# Side-chain swaps in a minibinder against ribosomal RNA small subunit methyltransferase J

The target was ribosomal RNA small subunit methyltransferase J from the Terrabacteria group, possibly a single domain of it. The modelled site combined helical surfaces with a loop near the N-terminus. The binder was a helical miniprotein of 64 residues.

Target sequence: MCLEAGGQSLRGDFTKLLPRLRPSALGRETLVRAARFRRTGGRSETCSETGDLAASAPGKPAEGDCRRSMFPQLTAVDATAGLGEDSLLLAAAGFHVQLCEYNPVIAALLRDALRRAAEIPELEEITGRMRLTEGDSRVLLRGLEEPPDLVLLDPMFPERRKNALSKKKLQLLQRLEQPCEDESGLLRAALDAGPRKIVIKRPVRGDFLAGRRPGYSITGKLIRYDCLVLPEHERMNRGECNHVEHE

Starting binder: MDRDEFERALARLRRRGRRAAREDGDDLPAYERDARAIREAWDRGDRDQVLLLFGAMFKRFFLD

Computed backbone of the complex, before any changes:
Amino acid sequence: MCLEAGGQSLRGDFTKLLPRLRPSALGRETLVRAARFRRTGGRSETCSETGDLAASAPGKPAEGDCRRSMFPQLTAVDATAGLGEDSLLLAAAGFHVQLCEYNPVIAALLRDALRRAAEIPELEEITGRMRLTEGDSRVLLRGLEEPPDLVLLDPMFPERRKNALSKKKLQLLQRLEQPCEDESGLLRAALDAGPRKIVIKRPVRGDFLAGRRPGYSITGKLIRYDCLVLPEHERMNRGECNHVEHE
Amino acid sequence: MDRDEFERALARLRRRGRRAAREDGDDLPAYERDARAIREAWDRGDRDQVLLLFGAMFKRFFLD
């Protein structure tokens, strides 16, 4: 068999995504719409207006002036980074993204794509908000020092359906060898991390991940994004649970 | 790409090739030949060729 360069390789090239990163195109991406925090600007206490600029911060009353926190860094964990296209969209939308990829071949390809993109002026700032860890995302999620604002889960490779016979044997072997088939464990780790929202990428006609009904869904042409929103009081209490047992 | 990352990635591809040979009776020497080509590219410092070959083999094993 002849291995070929270019069009038959998965060597990533984030410059191919540049048209989708323009502000109007980015805003129309179904993933970006699913990831949006319309009224909370990153603070759990919720300001009345998330779009206010720093110009309205000075002279306002009281500590806890939400204008001083209107532009916090939003954080996301992409627990199944793959070739990084979803993470790039989230980073372009302003998230600081922690990417996690278990497969060492994919992680190597992704790290190379990120390195090359960081040299391109149009992508330098975006990739500067992206950090890749090769490893088990459940371990990464349980080890976070602070809850992320968003967790993105995409537990399946959609293209594997096309080879059903080979995929059936592969799926059996993956159950014996790889933890990425533990849907309940992945979802539990994401919930335990305490994000404001979990976005789960599913086929439009797919079942809910681990049978968990989402709060709502945003459906694109081929992909459904199931969104689980954690209660605001639970998010506010997470630091207290981490710090203090009963007094 | 450092040497530890390369070795993990190459080992993953070799395990995948052995699995394909076991499941479908494929030509195991062909997979070992591909792995040799990747290591030879690494040994001569051709990092671009290593990454291109990784991408081609991953596409073959996981997406095609």

Every structure and outcome here came from computed predictions, not from measurements. Each trial made one or more swaps in the parent, meaning the best design so far, and was judged against it.

## Trial 1: Arg33Glu

Arg33Glu was predicted to impair binding and was dropped. It reversed a charge in the binder's second helix, but neither version could be placed reliably on the target, so no contact explained the result.

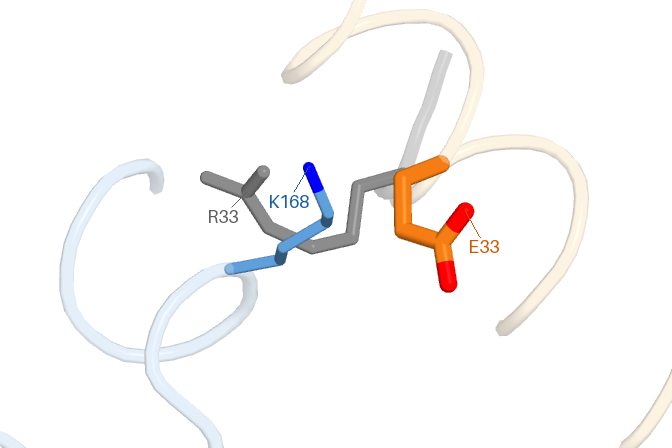
Arg33Glu near target Lys168, with the old binder laid onto the new pose, the old side chain gray, the new one orange and the target blue. Each close-up shows one of several predicted models, with close polar atoms joined by dashes; the description keeps to bonds found in a majority of the models.

## Trial 2: Arg19Gln+Asp48Asn

With Arg19Gln+Asp48Asn, predicted affinity fell, and the starting design remained the parent. The swaps replaced charges in the first and third helices with neutral amides. The binder's placement was still uncertain, and neither swap could be blamed alone.

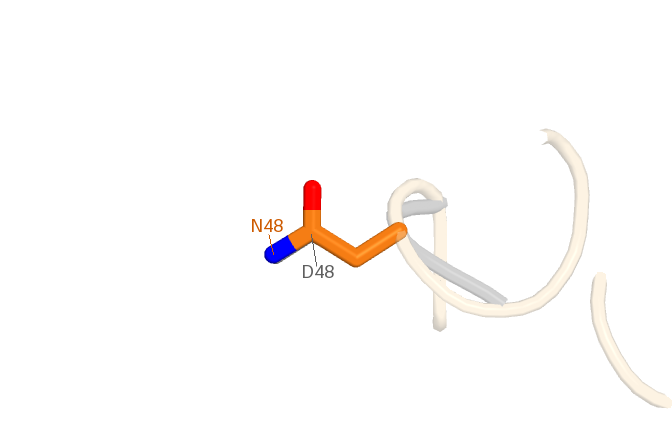
Asp48Asn, with the old binder laid onto the new pose and no target residue near enough to draw.

## Trial 3: Arg16Ala+Leu51Phe

Arg16Ala+Leu51Phe brought a predicted gain and became the parent. The binder now had a defined position, with Phe51 in its third helix lying against target Arg11, Ala108 and Asp112. Ala16, in the first helix, made no lasting contact with the target.

An aromatic ring can cover both a small alanine and the flat face of an arginine, which may have helped seat the binder. Removing Arg16 could also have mattered, so the credit belonged to the pair.

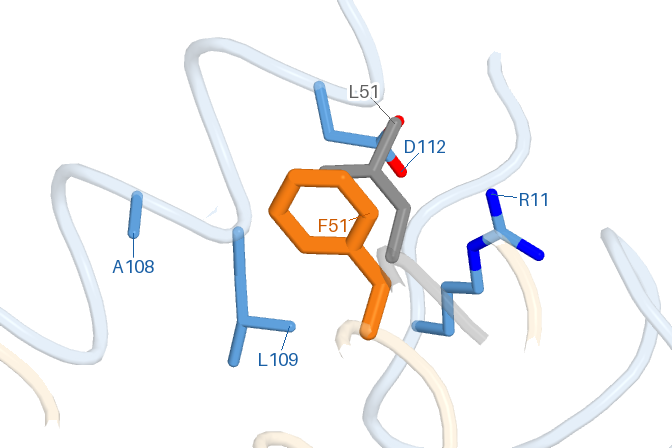
Leu51Phe with target Arg11, Ala108, Leu109 and Asp112.

## Trial 4: Phe61Leu

Predicted affinity rose sharply with Phe61Leu, which was carried forward. Phe61, late in the third helix, had not engaged the target consistently, whereas the backbone of Leu61 formed a hydrogen bond to target Arg175.

The whole binder also shifted. Its Arg12 settled against target Glu177, and its Arg19 met target Gln174 and bonded to that residue's backbone, while its Lys59 left target Leu10. The smaller side chain probably helped indirectly, by letting the helices sit differently.

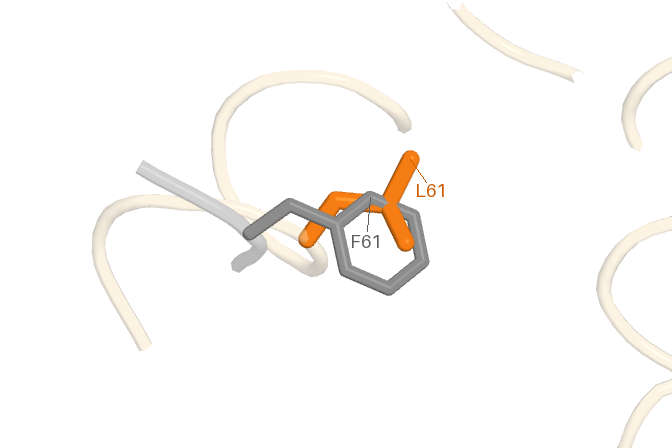
Phe61Leu, with no target residue near enough to draw.

## Trial 5: Leu52Pro

Leu52Pro caused a large predicted loss and was discarded. Like leucine, proline touched target Arg11 and kept a backbone hydrogen bond to target Ser9. Farther along the third helix, however, Phe54 left target Ala108, Gly55 lost its backbone-to-backbone bond with target Leu10, and Ala56 lost its bond to target Ser9.

Proline lacks the amide hydrogen that a helix relies on, so it probably distorted this stretch. New contacts from binder Met1 and Phe51 did not compensate.

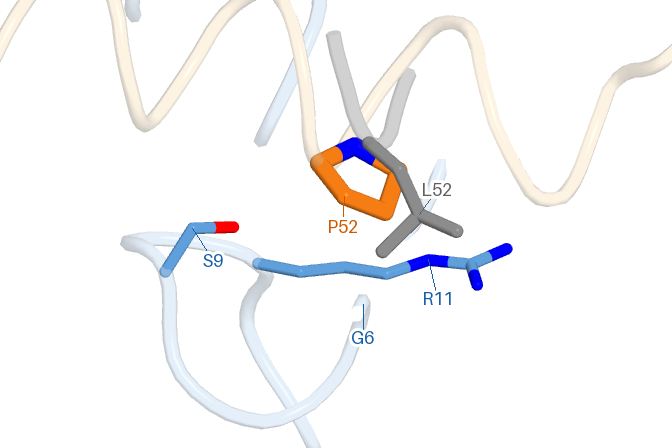
Leu52Pro with target Gly6, Ser9 and Arg11.

## Trial 6: Arg8Phe

The modelled interface deteriorated markedly with Arg8Phe, so the parent stood. Both side chains reached from the first helix to target Pro104, but only arginine could form the salt bridge with target Glu134. Binder Glu5 also lost its bridge to target Arg111, and binder Arg12 no longer rested against target Val105 and Glu177. The charge pair at position 8 appeared to hold this end of the helix in place.

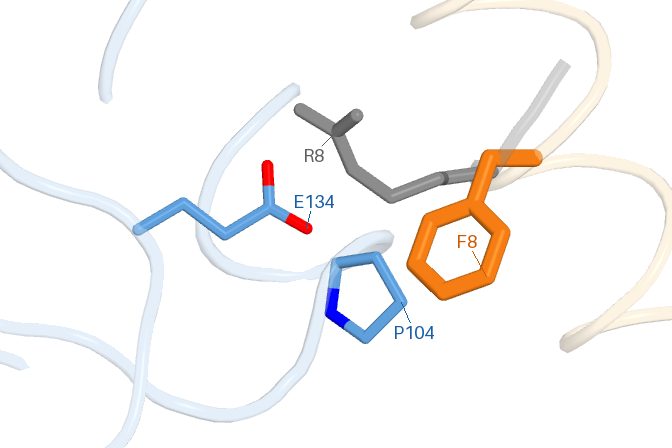
Arg8Phe with target Pro104 and Glu134.

## Trial 7: Ala56Arg

Ala56Arg was predicted to destabilize the complex and was not kept. The backbone at this third-helix position still bonded to target Ser9, but alanine's close fit against that serine vanished, as did the contact of binder Leu52 with target Arg11. A long, charged side chain may have been hard to accommodate so near the target's loop.

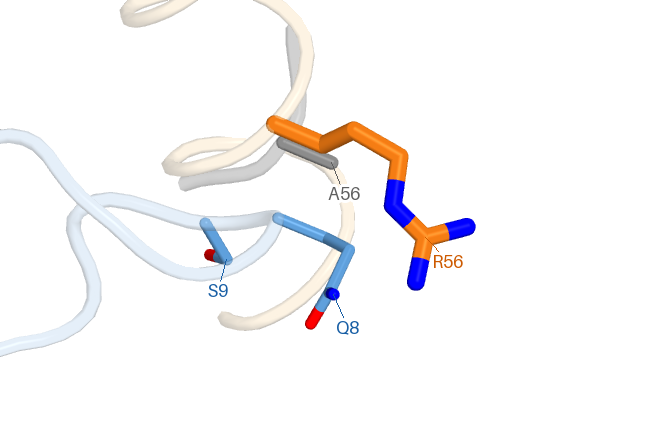
Ala56Arg with target Gln8 and Ser9.

## Trial 8: Arg12Tyr

The modelled interface improved with Arg12Tyr, giving a new parent. Arginine, in the first helix, had touched target Pro104 and Val105 and formed a salt bridge with Glu177. Tyrosine retained the contacts with Pro104 and Val105, added target Asn103 and Leu176, and hydrogen-bonded to Asn103 and Glu177. A ring tipped with a hydroxyl seemed well suited to this partly nonpolar, partly polar patch.

Nearby, binder Glu23 gained a salt bridge with target Arg175, while binder Arg15 lost its bridge to Glu177. Binder Arg19 moved from target Gln174 to Leu172, close to the like charge of Arg175.

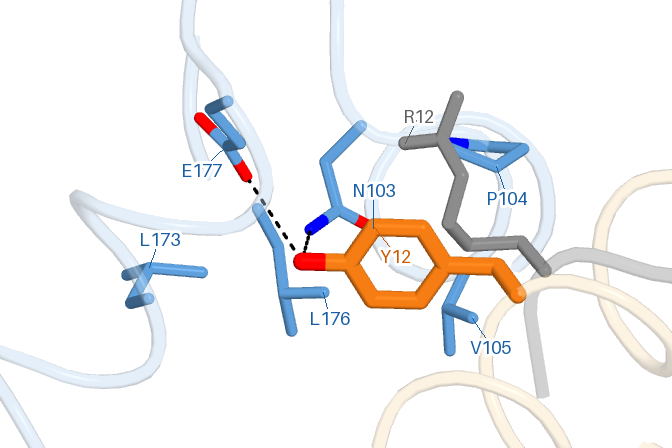
Arg12Tyr with target Asn103, Pro104, Val105, Leu173, Leu176 and Glu177.

## Trial 9: Asp48Glu

Asp48Glu left predicted affinity about the same, and the parent was retained. Either acid formed a salt bridge from the third helix to target Arg11, although with glutamate, binder Phe51 lost touch with target Ala108. The bridge apparently tolerated the extra length without benefiting from it.

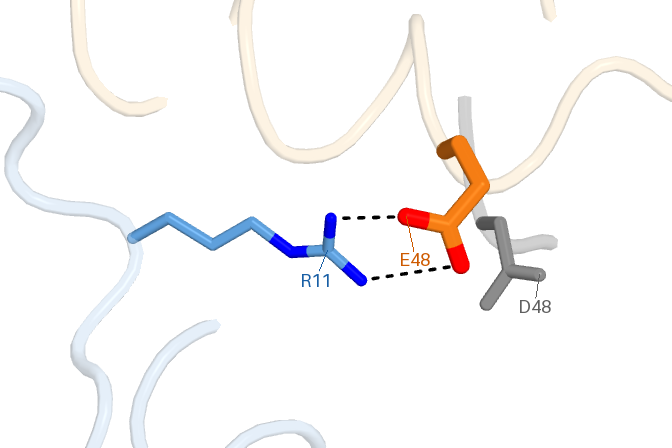
Asp48Glu with target Arg11.

## Trial 10: Lys59Ile

Lys59Ile produced no clear predicted gain or loss and was set aside. Lysine, in the third helix, had touched target Gln8, while isoleucine also reached Ser9 and Leu10. The binder shifted, so that its Tyr12 and Phe58 gained interactions with target Leu176 and its Arg15 bridged to target Glu177 again. In exchange, binder Arg19 left target Leu172, and binder Glu23 lost its bridge to target Arg175. These changes may have cancelled out.

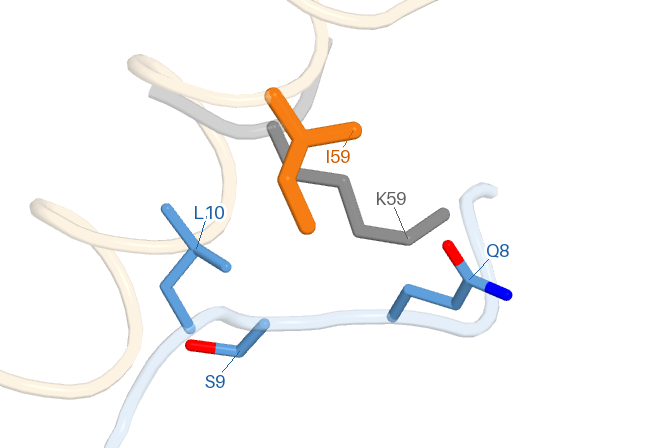
Lys59Ile with target Gln8, Ser9 and Leu10.

## Trial 11: Ala9Met

Predicted affinity fell with Ala9Met, so alanine stayed. It had sat against target Val105 from the first helix, and methionine extended that contact to Ala108. Yet binder Tyr12 lost target Leu176, and binder Phe51 lost target Ala108 and Leu109. The larger side chain probably gained its contact by crowding its aromatic neighbours.

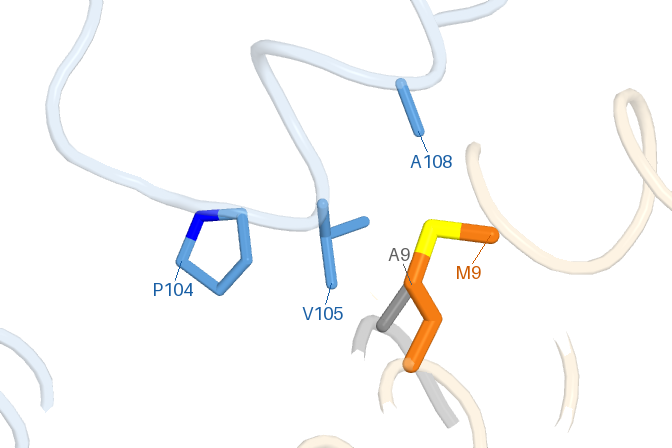
Ala9Met with target Pro104, Val105 and Ala108.

## Trial 12: Arg19Leu+Asp24Lys

The modelled interface held level with Arg19Leu+Asp24Lys, and neither first-helix swap was adopted. Leu19 stayed against target Leu172 and Arg175, added Leu176, and removed the pairing of like charges. Position 24 touched target Lys168 with either side chain. Relief of repulsion at 19 might have been offset by a new positive charge near Lys168, but the swaps were not tested separately.

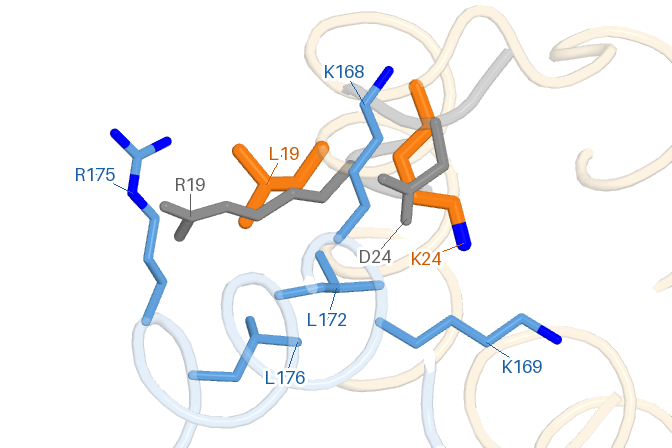
Arg19Leu+Asp24Lys with target Lys168, Lys169, Leu172, Arg175 and Leu176.

## Trial 13: Arg60Leu

Arg60Leu was predicted to leave binding essentially unchanged and was not carried forward. This third-helix position bonded to target Lys169 through its backbone, which probably explained why leucine served equally well. New contacts from binder Leu53 and Ala56 to target Leu3 brought no evident benefit.

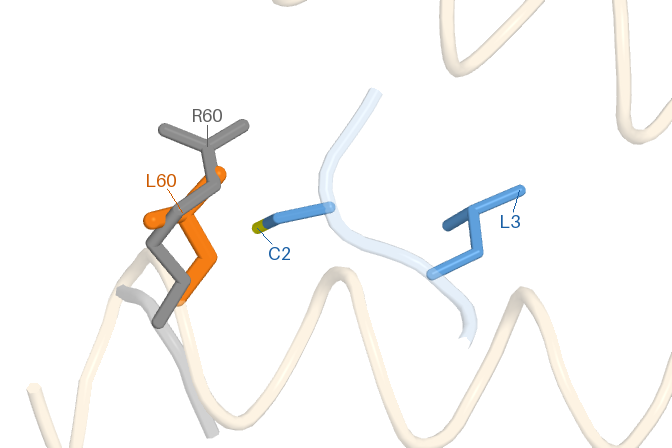
Arg60Leu with target Cys2 and Leu3.

## Trial 14: Phe54Met

With Phe54Met, predicted affinity hardly moved, and the parent stood. Phenylalanine had leaned from the third helix onto target Ala108, whereas methionine only grazed target Val105. Binder Met1 picked up a contact with Ala108, perhaps making up the difference.

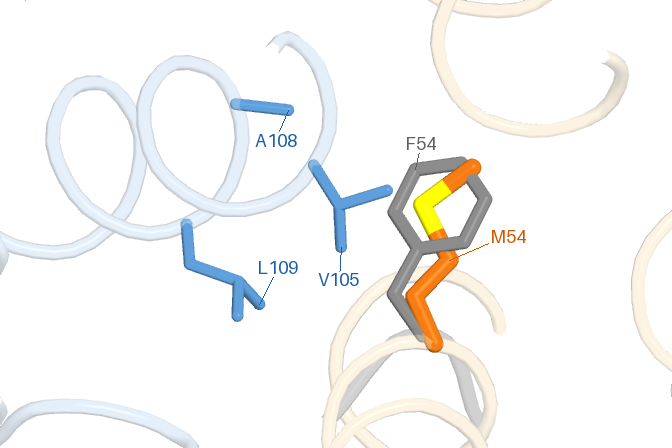
Phe54Met with target Val105, Ala108 and Leu109.

## Trial 15: Leu52Asp+Arg60Lys

Leu52Asp+Arg60Lys was predicted neither to stabilize nor to destabilize the complex, and the parent was kept. In the third helix, Asp52 traded leucine's contact with target Arg11 and its backbone bond to target Ser9 for a salt bridge with Arg11. The backbone of binder Asp48 also bonded to that arginine, and Lys60 preserved the backbone bond to target Lys169. Tolerance of aspartate suggested that the earlier loss at position 52 came from proline itself more than from removing leucine.

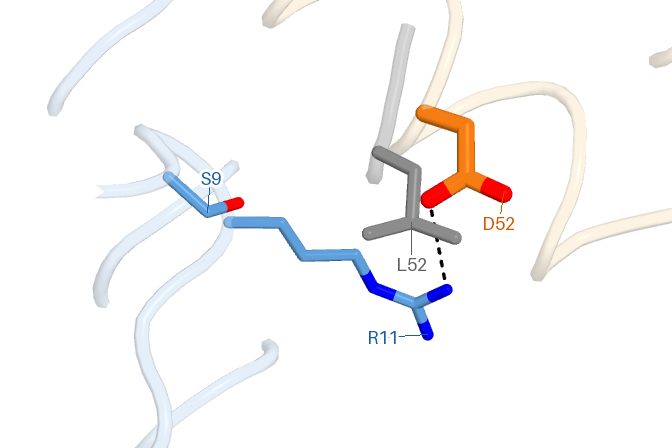
Leu52Asp with target Ser9 and Arg11.

## The best design and what the predictions favored

The best design came from trial 8 and carried Arg12Tyr+Arg16Ala+Leu51Phe+Phe61Leu. It showed a large predicted gain over the start, and its interface was modelled with confidence.

Final binder: MDRDEFERALAYLRRAGRRAAREDGDDLPAYERDARAIREAWDRGDRDQVFLLFGAMFKRLFLD

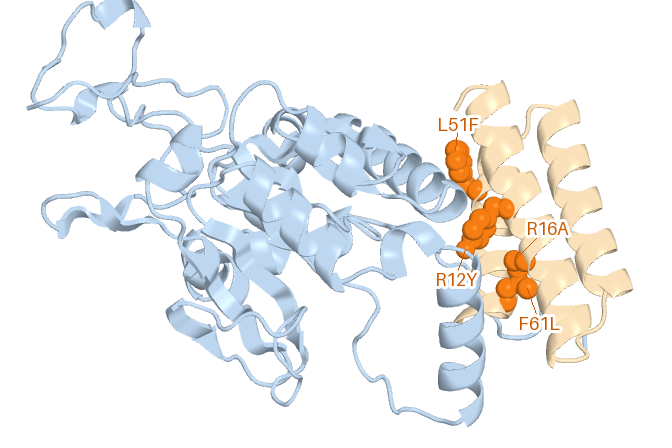
The whole final complex, with the target pale blue, the binder pale orange and the side chains that differ from the start as orange spheres.

On the binder's first helix, the predictions favored tyrosine at 12 for the mixed patch around target Asn103, Val105 and Glu177, and a small residue at 9. Charge pairs flanked them: arginine at 8 faced target Glu134, and glutamates at 5 and 23, which were never varied, faced target Arg111 and Arg175.

On the third helix, the favored design had leucine at 61, an acid at 48 for target Arg11, and phenylalanine at 51, tested only together with Ala16. Its backbone lay along target Ser9 and Leu10, with small residues at 55 and 56. Binder Phe58, Phe62 and Leu63, also never varied, covered nonpolar target residues including Leu10, Ile106, Leu172 and Leu173.

The predictions argued against proline at 52, bulky side chains at 9 or 56, and giving up the salt bridge at 8. Extra nonpolar contact from swaps at 59 or 60 offered no clear predicted gain.